# Mutating a helical minibinder against homoarginine-6-hydroxylase

The target was *Arabidopsis thaliana* homoarginine-6-hydroxylase 2-ODD-C23.2: MVIYHRKVVFTYVRAKRFYHFLNIEMVTDFKSLLPVIDISPLLAKCDDFDMAEDAGVVEVVGKLDRACRDVGFFYVIGHGISDDLINKVKEMTHQFFELPYEEKLKIKITPTAGYRGYQRIGVNFTSGKQDMHEAIDCYREFKQGKHGDIGKVLEGPNQWPGNPQEYKDLMEKYIKLCTDLSRNILRGISLALGGSPYEFEGKMLRDPFWVMRIIGYPGVNQENVIGCGAHTDYGLLTLINQDDDKTALQVKNVDGDWIPAIPIPGSFICNIGDMLTILSNGVYQSTLHKVINNSPKYRVCVAFFYETNFEAEVEPLDIFKEKHPRKETSQVAKRVVYGQHLINKVLTTFANLVENS

The starting binder had 114 residues: DERVKRLIELAEDLLKWAEELIKNGDLEEAIKAAEWLLLEVKYLIFLARMLMEQGDLEAARRLLQLATELINLAQEIVDLALKLNPDSEEAKRLLEEVKKLIDRLEQLLEEIKN

The two are predicted to dock like this:
Amino acid sequence: MVIYHRKVVFTYVRAKRFYHFLNIEMVTDFKSLLPVIDISPLLAKCDDFDMAEDAGVVEVVGKLDRACRDVGFFYVIGHGISDDLINKVKEMTHQFFELPYEEKLKIKITPTAGYRGYQRIGVNFTSGKQDMHEAIDCYREFKQGKHGDIGKVLEGPNQWPGNPQEYKDLMEKYIKLCTDLSRNILRGISLALGGSPYEFEGKMLRDPFWVMRIIGYPGVNQENVIGCGAHTDYGLLTLINQDDDKTALQVKNVDGDWIPAIPIPGSFICNIGDMLTILSNGVYQSTLHKVINNSPKYRVCVAFFYETNFEAEVEPLDIFKEKHPRKETSQVAKRVVYGQHLINKVLTTFANLVENS
Amino acid sequence: DERVKRLIELAEDLLKWAEELIKNGDLEEAIKAAEWLLLEVKYLIFLARMLMEQGDLEAARRLLQLATELINLAQEIVDLALKLNPDSEEAKRLLEEVKKLIDRLEQLLEEIKN
Repeated sequence: MVIYHRKVVFTYVRAKRFYHFLNIEMVTDFKSLLPVIDISPLLAKCDDFDMAEDAGVVEVVGKLDRACRDVGFFYVIGHGISDDLINKVKEMTHQFFELPYEEKLKIKITPTAGYRGYQRIGVNFTSGKQDMHEAIDCYREFKQGKHGDIGKVLEGPNQWPGNPQEYKDLMEKYIKLCTDLSRNILRGISLALGGSPYEFEGKMLRDPFWVMRIIGYPGVNQENVIGCGAHTDYGLLTLINQDDDKTALQVKNVDGDWIPAIPIPGSFICNIGDMLTILSNGVYQSTLHKVINNSPKYRVCVAFFYETNFEAEVEPLDIFKEKHPRKETSQVAKRVVYGQHLINKVLTTFANLVENS
Repeated sequence: DERVKRLIELAEDLLKWAEELIKNGDLEEAIKAAEWLLLEVKYLIFLARMLMEQGDLEAARRLLQLATELINLAQEIVDLALKLNPDSEEAKRLLEEVKKLIDRLEQLLEEIKN
């Protein structure tokens, strides 16, 4: 490389190298089209009553608003959950799914277990197509009788693996951290919509139900195996902790194109759900996504779903109706009852499980 | 206005619920109620500040008075919890939050006087 030629000859050569470098970066950026949001400024202030005025919070809120208006999916970094914990959740989940089938069946999902527990590969269907995954279904535990006859279906403890032995304690710690993180992100989203920080912590939202699906995708030797069919999430917010070395999650953008959600180590993938769409008066739209397996490697995904209160009758919040009035016939300023919907889905899923066993 | 009315009704229901929990000796649930009382206080403070900026000082004063009632009850619950279990990390966290909110309430009430 000769310094003398930089402005004429090596300007051309450097432009060609720079164009090639940009193409590599643009391909990498294209594969990582989802926004990456460092939420550490939000978390530093989320308990302060003056958080809305903090410059760092304002910046994060702007990024959340753009992400939620666009694709409704984003990576979260600066979340304060240690890499050790995030990785150990996946490592212990790998250890459980590697056990013999008969060991995994010891925690098989049953009505007596409150529809909590293990589901074998191939018994789940989305839109009539078989999903090639196995899973453990977990739900928030609650006191007997708390949610009336409707909630009785889900009463009882989660069925945690006994092998690895520390699994339950690890996952309960993880769930608490995900619950707190989701609440704090939702304070940022509330500000992004023009509300107070606390609009998602009102009477029907302040005692959130949660769902966790602990998912294993077996390795495949075929292309385009459906791990999980296209769907939207029902609740408010989803935190996804997945294996870092293969891309399988695809997200439908506003142009109708499926884009890959390339894993970023140490991040969560975060997306909005149907209840947030309703509560925001349609300003934020939940996003279709699917899992397509092309890898011979086994993949783990631990999905945490932050929901409404079990009894919530969900409708657009008044403040967001005022700030974002609807002028178009967008569907769905509907009032829905969360717990009823959840139970209907649980019963339908289990009936299909029994039928396909 | 109608949103403020709903908030007042919610706060009154929460106050009745917390008082009932204390009477029945459900201290663990009463601590959870204290958390929700403090959350409601934060929301009332936020709305009171908006009303002050709009010049509606009478409505702002009403919200701050309600917030004062809620925080006093939350403080009683937290103080009881710390007497029974001085090592409760949740009660210690709530006590710190109560102190910050009392200071903010006093500041806002003083601003309304001027």

The site centred on a target loop, Ser196 to Asp207, that mixed packing surface with charged side chains. Target Phe49, Asp50 and Glu53 formed a second patch, and Asp318 and Ile319 a third. Binder helix 2 supplied most contacts, assisted by helices 1 and 4. All structures and binding outcomes here were predicted from modelled interfaces, not measured.

## 1. Positions 10, 13 and 17

The first variant changed binder helix 1: leucine 10 to tryptophan, aspartate 13 to glutamate and tryptophan 17 to glutamate. Leu10 had rested against target Lys203, Asp13 had grazed it, and Trp17 had no stable partner.

This variant was predicted to bind much like the starting design, which remained the baseline. Trp10 still lay against target Lys203 and Glu13 formed a salt bridge to it, but binder Glu40 lost its bridge to target Arg206, perhaps cancelling any gain.

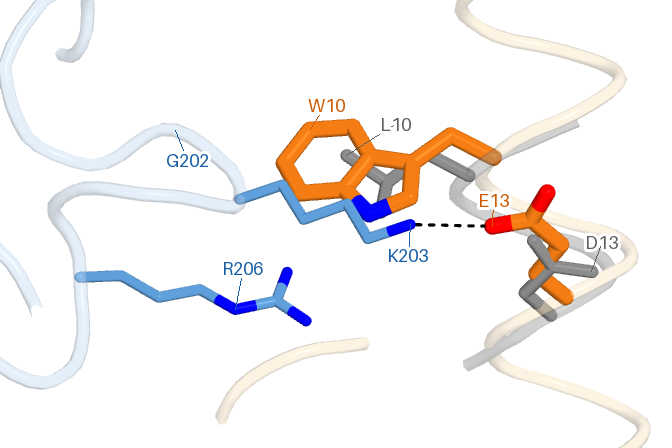
Leucine 10 to tryptophan and aspartate 13 to glutamate, with old side chains gray, new ones orange, and target Gly202, Lys203 and Arg206 blue. Each close-up shows one of several predicted models, with close polar atoms joined by dashes; a bond that most other predictions lack is treated as absent in the text.

## 2. Positions 13 and 17

Aspartate 13 to glutamate, beside target Lys203, and tryptophan 17 to glutamate recurred with Leu10 intact.

Predicted recognition was slightly poorer than in the baseline. The same exchange of salt bridges appeared, suggesting that reaching target Lys203 did not quite repay losing Arg206.

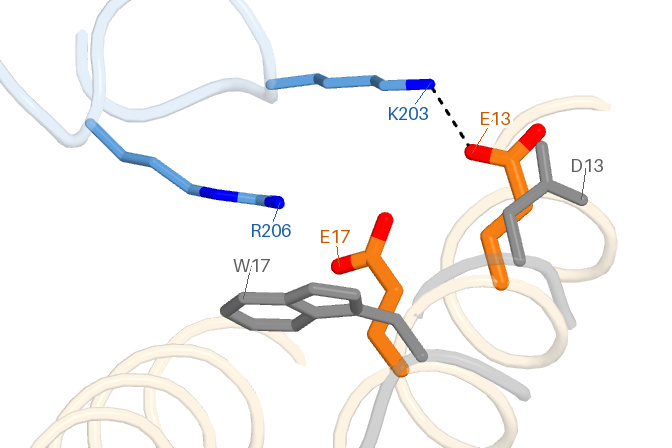
Aspartate 13 to glutamate and tryptophan 17 to glutamate, with target Lys203 and Arg206.

## 3. Positions 6, 13 and 17

Arginine 6 to leucine came with aspartate 13 to tryptophan and tryptophan 17 to glutamate. Arg6 had formed a salt bridge with target Asp318.

Computed binding was judged far worse. The binder could not be placed reliably, so removal of that charge pair was only a possible cause.

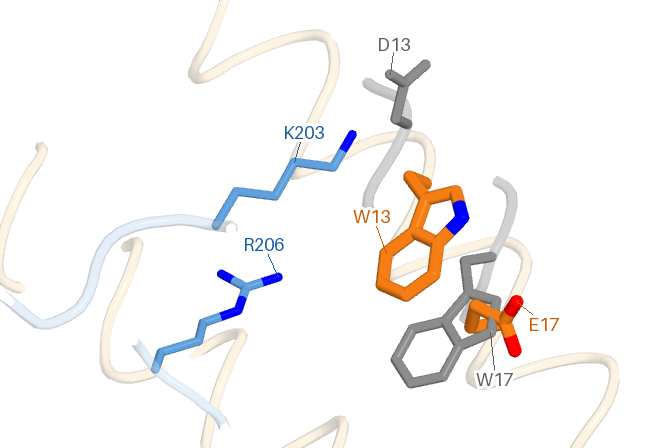
Aspartate 13 to tryptophan and tryptophan 17 to glutamate, with target Lys203 and Arg206.

## 4. Positions 40 and 47

On helix 2, glutamate 40 to aspartate accompanied leucine 47 to tyrosine. Glu40 had paired with target Arg206, while Leu47 had no lasting contact.

Predicted binding improved greatly, and this became the baseline. The shorter Asp40 kept the bridge, while Tyr47 lay against target Ser196 and hydrogen-bonded to Glu199. A ring tipped with a hydroxyl plausibly suited this polar loop, although neither mutation was tested alone.

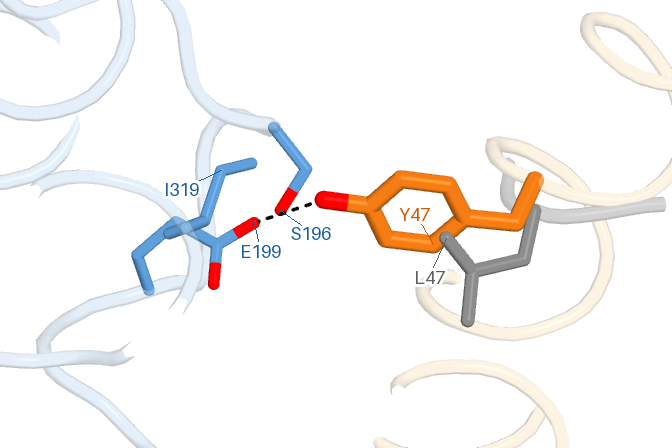
Leucine 47 to tyrosine, with target Ser196, Glu199 and Ile319.

## 5. Positions 3 and 47

Next came arginine 3 to histidine and tyrosine 47 to histidine. Arg3 had touched target Ile319 and bridged to Glu322; Tyr47 had engaged target Ser196 and Glu199.

The modelled interaction was probably disfavoured, and the baseline stood. Each histidine hydrogen-bonded to the respective glutamate, but the packing disappeared, perhaps through shorter reach. Binder Arg104 also lost its bridge to target Asp50.

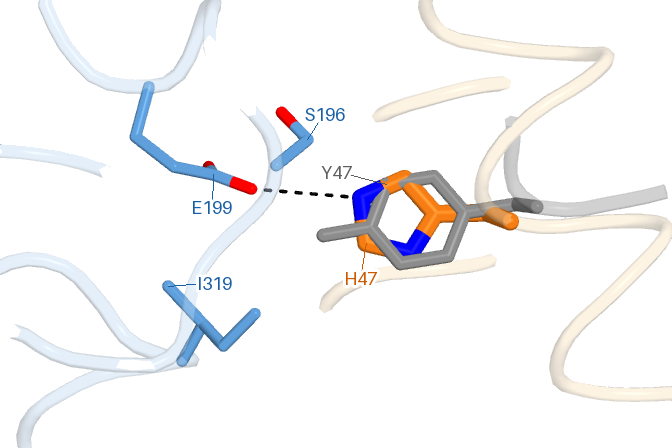
Tyrosine 47 to histidine, with target Ser196, Glu199 and Ile319.

## 6. Position 101

Leucine 101 to alanine shortened a helix 4 side chain that had only brushed target Phe49.

The variant was predicted to bind about as tightly as the baseline and was not kept. Ala101 nestled against target Phe49, suggesting that leucine's bulk was dispensable.

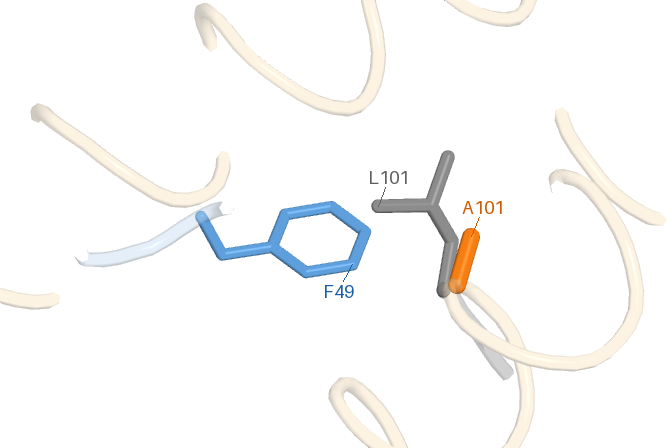
Leucine 101 to alanine, with target Phe49.

## 7. Positions 13 and 101

Aspartate 13 to glutamate was combined with leucine 101 to alanine. The old residues had skimmed target Lys203 and Phe49, respectively.

Predicted recognition improved, and both mutations entered the baseline. Glu13 bridged to target Lys203, and Ala101 again met Phe49. Since the alanine alone had been neutral, the longer acid likely helped in this setting, where it no longer came with loss of the bridge from binder position 40.

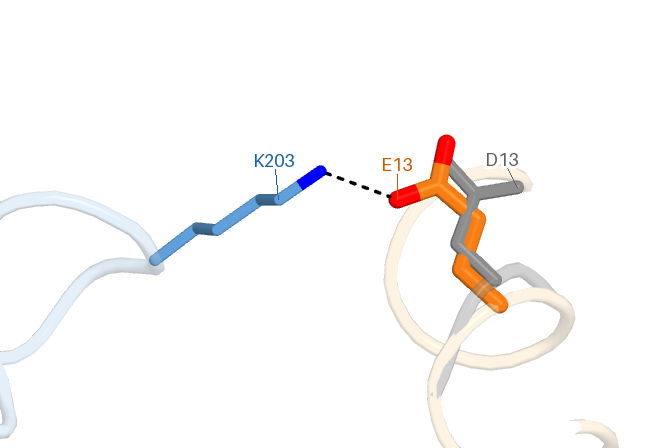
Aspartate 13 to glutamate, with target Lys203.

## 8. Positions 14, 39, 46 and 47

The mutations were leucine 14 to glutamate, leucine 39 to glutamate, phenylalanine 46 to histidine and tyrosine 47 to lysine. On the target, Leu14 had grazed Arg206; Leu39 had covered Tyr198, Glu201 and Arg206; Phe46 had spanned Gly195 to Pro197; and Tyr47 had held Ser196 and Glu199.

Computed binding was judged far worse than the baseline's. Glu14 and Lys47 gained bridges to target Arg206 and Glu199, but Glu39 faced the like-charged target Glu201, and His46 covered less of the loop. Repulsion and lost packing probably outweighed the new pairs.

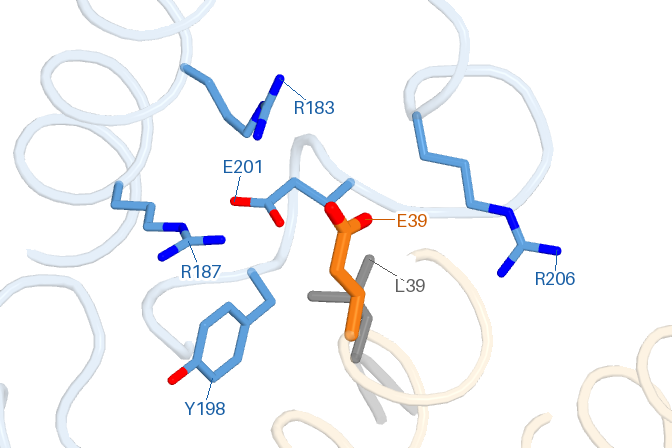
Leucine 39 to glutamate, with target Tyr198, Glu201 and Arg206.

## 9. Positions 3, 42, 45, 47 and 49

This variant combined arginine 3 to lysine, lysine 42 to isoleucine, isoleucine 45 to phenylalanine, tyrosine 47 to histidine and arginine 49 to histidine. Arg3 had bridged to target Glu322, and Arg49 to target Asp50 and Glu53. Lys42 had contacted target Asp47, Phe49 and Tyr198, Ile45 had shared that phenylalanine, and Tyr47 had held the central loop.

Predicted binding deteriorated sharply. With no trustworthy placement of the binder, no single mutation could be blamed.

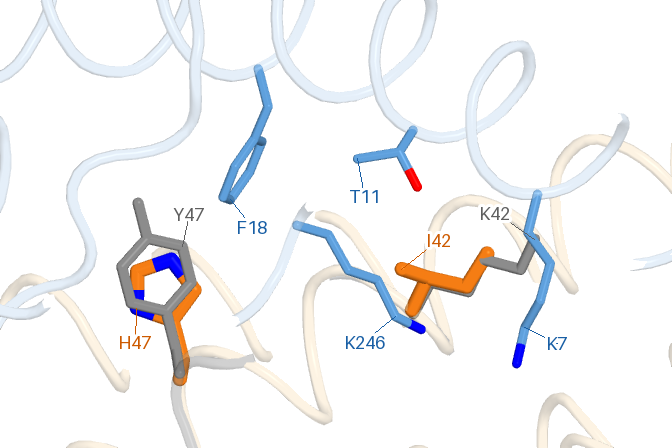
Lysine 42 to isoleucine and tyrosine 47 to histidine, with the old binder overlaid on the new pose, and target Lys7, Thr11, Phe18 and Lys246.

## 10. Positions 10, 17, 30, 35 and 39

Leucine 10 to alanine came with tryptophan 17 to glutamate, alanine 30 to leucine, glutamate 35 to aspartate and leucine 39 to isoleucine. Only the leucines had steady contacts: Leu10 with target Lys203, and Leu39 with target Tyr198, Glu201 and Arg206.

The modelled interaction was slightly favoured, and all five were carried forward. Ala10 lost contact, Asp35 brushed target Arg183, and Ile39 retained target Tyr198 and Glu201 while binder Leu14 settled against Arg206. These shifts did not clearly explain the gain.

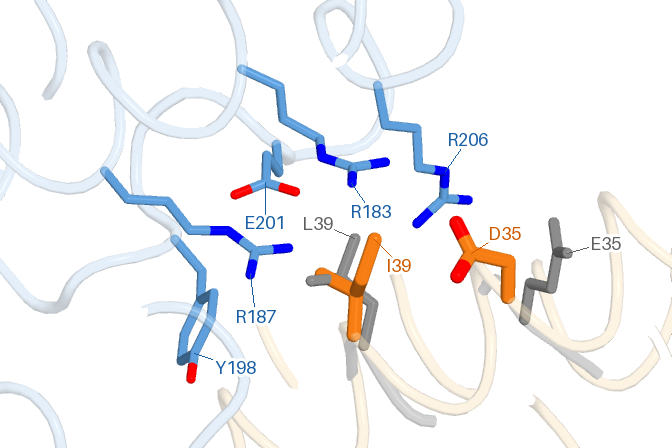
Leucine 39 to isoleucine and glutamate 35 to aspartate, with target Arg183, Tyr198 and Glu201.

## 11. Positions 10, 19 and 22

Alanine 10 to arginine, glutamate 19 to lysine and isoleucine 22 to leucine replaced residues without persistent target contacts.

Predicted recognition roughly equalled that of the baseline, which stayed. Arg10 sat near the positive target Arg206, and binder Glu17 replaced Glu13 as the partner of target Lys203, apparently an even trade.

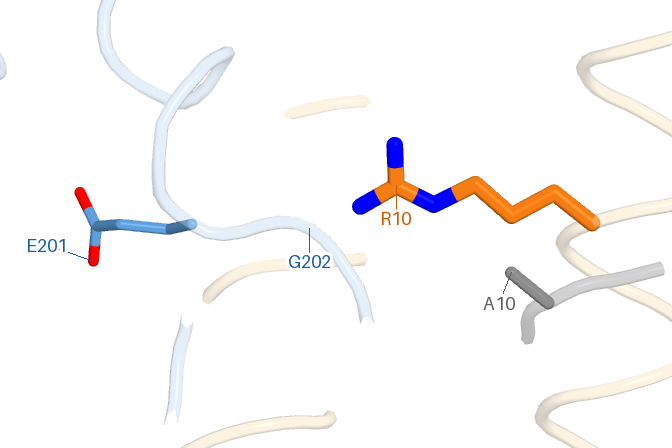
Alanine 10 to arginine, with target Glu201 and Gly202.

## 12. Positions 10, 27 and 54

Alanine 10 to arginine returned with leucine 27 to tyrosine and glutamine 54 to glutamate. None of the old residues had consistently engaged the target.

Computed binding was judged about equivalent, leaving the baseline in place. Arg10 merely grazed target Gly202 and the other two found no partner, which may explain the indifference.

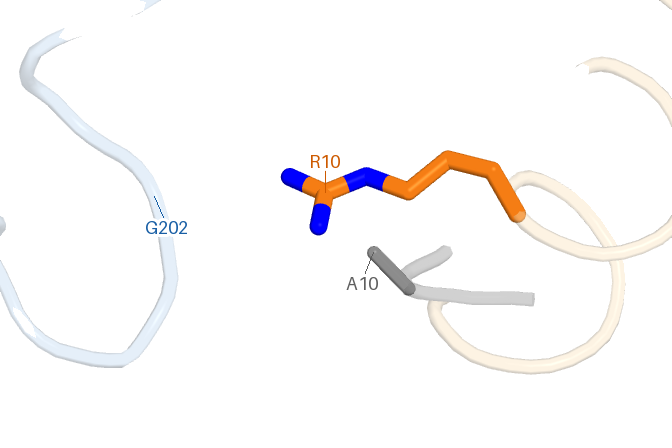
Alanine 10 to arginine beside target Gly202, with the old binder overlaid on the new pose.

## 13. Positions 10, 12 and 45

Alanine 10 to arginine was joined by glutamate 12 to arginine and isoleucine 45 to phenylalanine. Only Ile45 had a steady partner, target Phe49.

Predicted binding improved, giving a new baseline. Arg10 lay against target Gly202 and hydrogen-bonded to the backbone of Tyr198 and Glu201, despite nearby Arg206. Phe45 met target Phe49, while Arg12 made no stable contact. Backbone bonding and aromatic packing were both plausible contributors, but Arg10 had twice brought no gain with other companions.

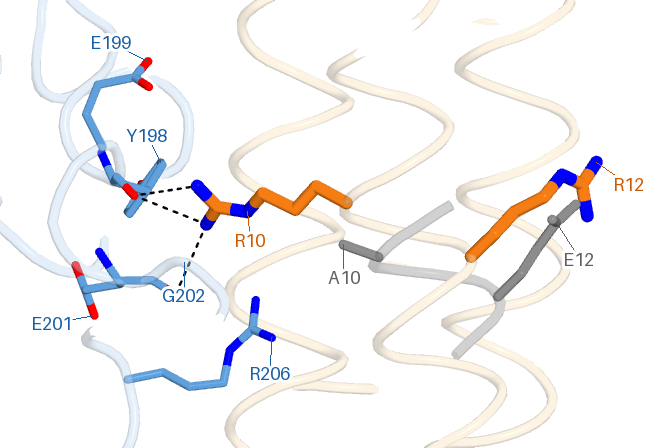
Alanine 10 to arginine and glutamate 12 to arginine, with target Tyr198, Glu201, Gly202 and Arg206.

## 14. Positions 29, 36 and 47

Glutamate 29 to tyrosine accompanied tryptophan 36 to tyrosine and tyrosine 47 to glutamine. Glu29 had bridged to target Lys143; Trp36 had covered target Arg206 and Asp207, bonding to the former's backbone; and Tyr47 had hydrogen-bonded to target Ser196 and Glu199.

The modelled interaction was disfavoured. Tyr29 replaced the bridge with packing, Tyr36 hydrogen-bonded to target Asp207 instead, and Gln47 scarcely reached its neighbours. Any of these could have contributed.

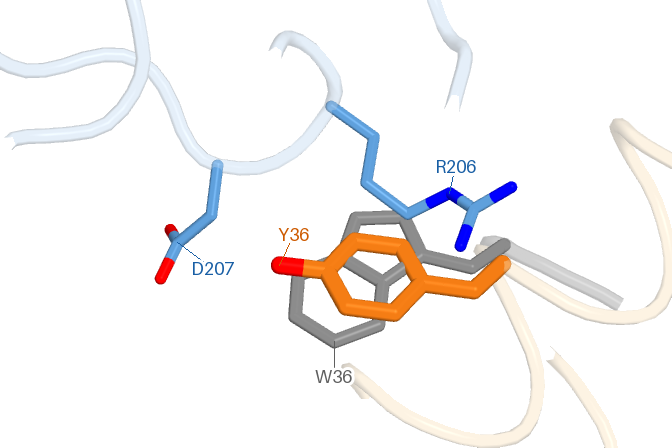
Tryptophan 36 to tyrosine, with target Arg206 and Asp207.

## What the target wants

Variant 13 was best overall, with a confidently modelled interface and far better predicted binding than the start: DERVKRLIERARELLKEAEELIKNGDLEELIKAADWLLIDVKYLFFYARMLMEQGDLEAARRLLQLATELINLAQEIVDLALKLNPDSEEAKRLLEEVKKAIDRLEQLLEEIKN

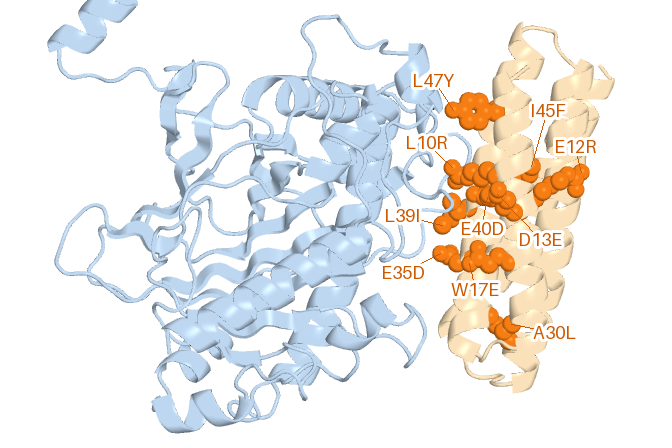
The final complex, with the target pale blue, the binder pale orange and side chains differing from the start as orange spheres.

The predictions favoured an aromatic and aliphatic face on binder helix 2: Trp36 against target Arg206 and Asp207, Ile39 and Tyr43 against target Tyr198, Phe45 against target Phe49, and Phe46 against target Ser196 and Pro197. Binder Tyr47 added both packing and hydrogen bonds. Every variant replacing it fared worse or probably worse, though always alongside other mutations.

Around that face, the models favoured complementary charges. Binder Asp40 and Glu29 paired with target Arg206 and Lys143, while binder arginines 3, 6, 49 and 104 met the flanking acidic patches. Binder Glu13 and Arg10 appeared useful only in some settings. The predictions argued against combinations that stripped away those flanking arginines or traded central packing for charge, such as an acid at binder position 39 beside target Glu201.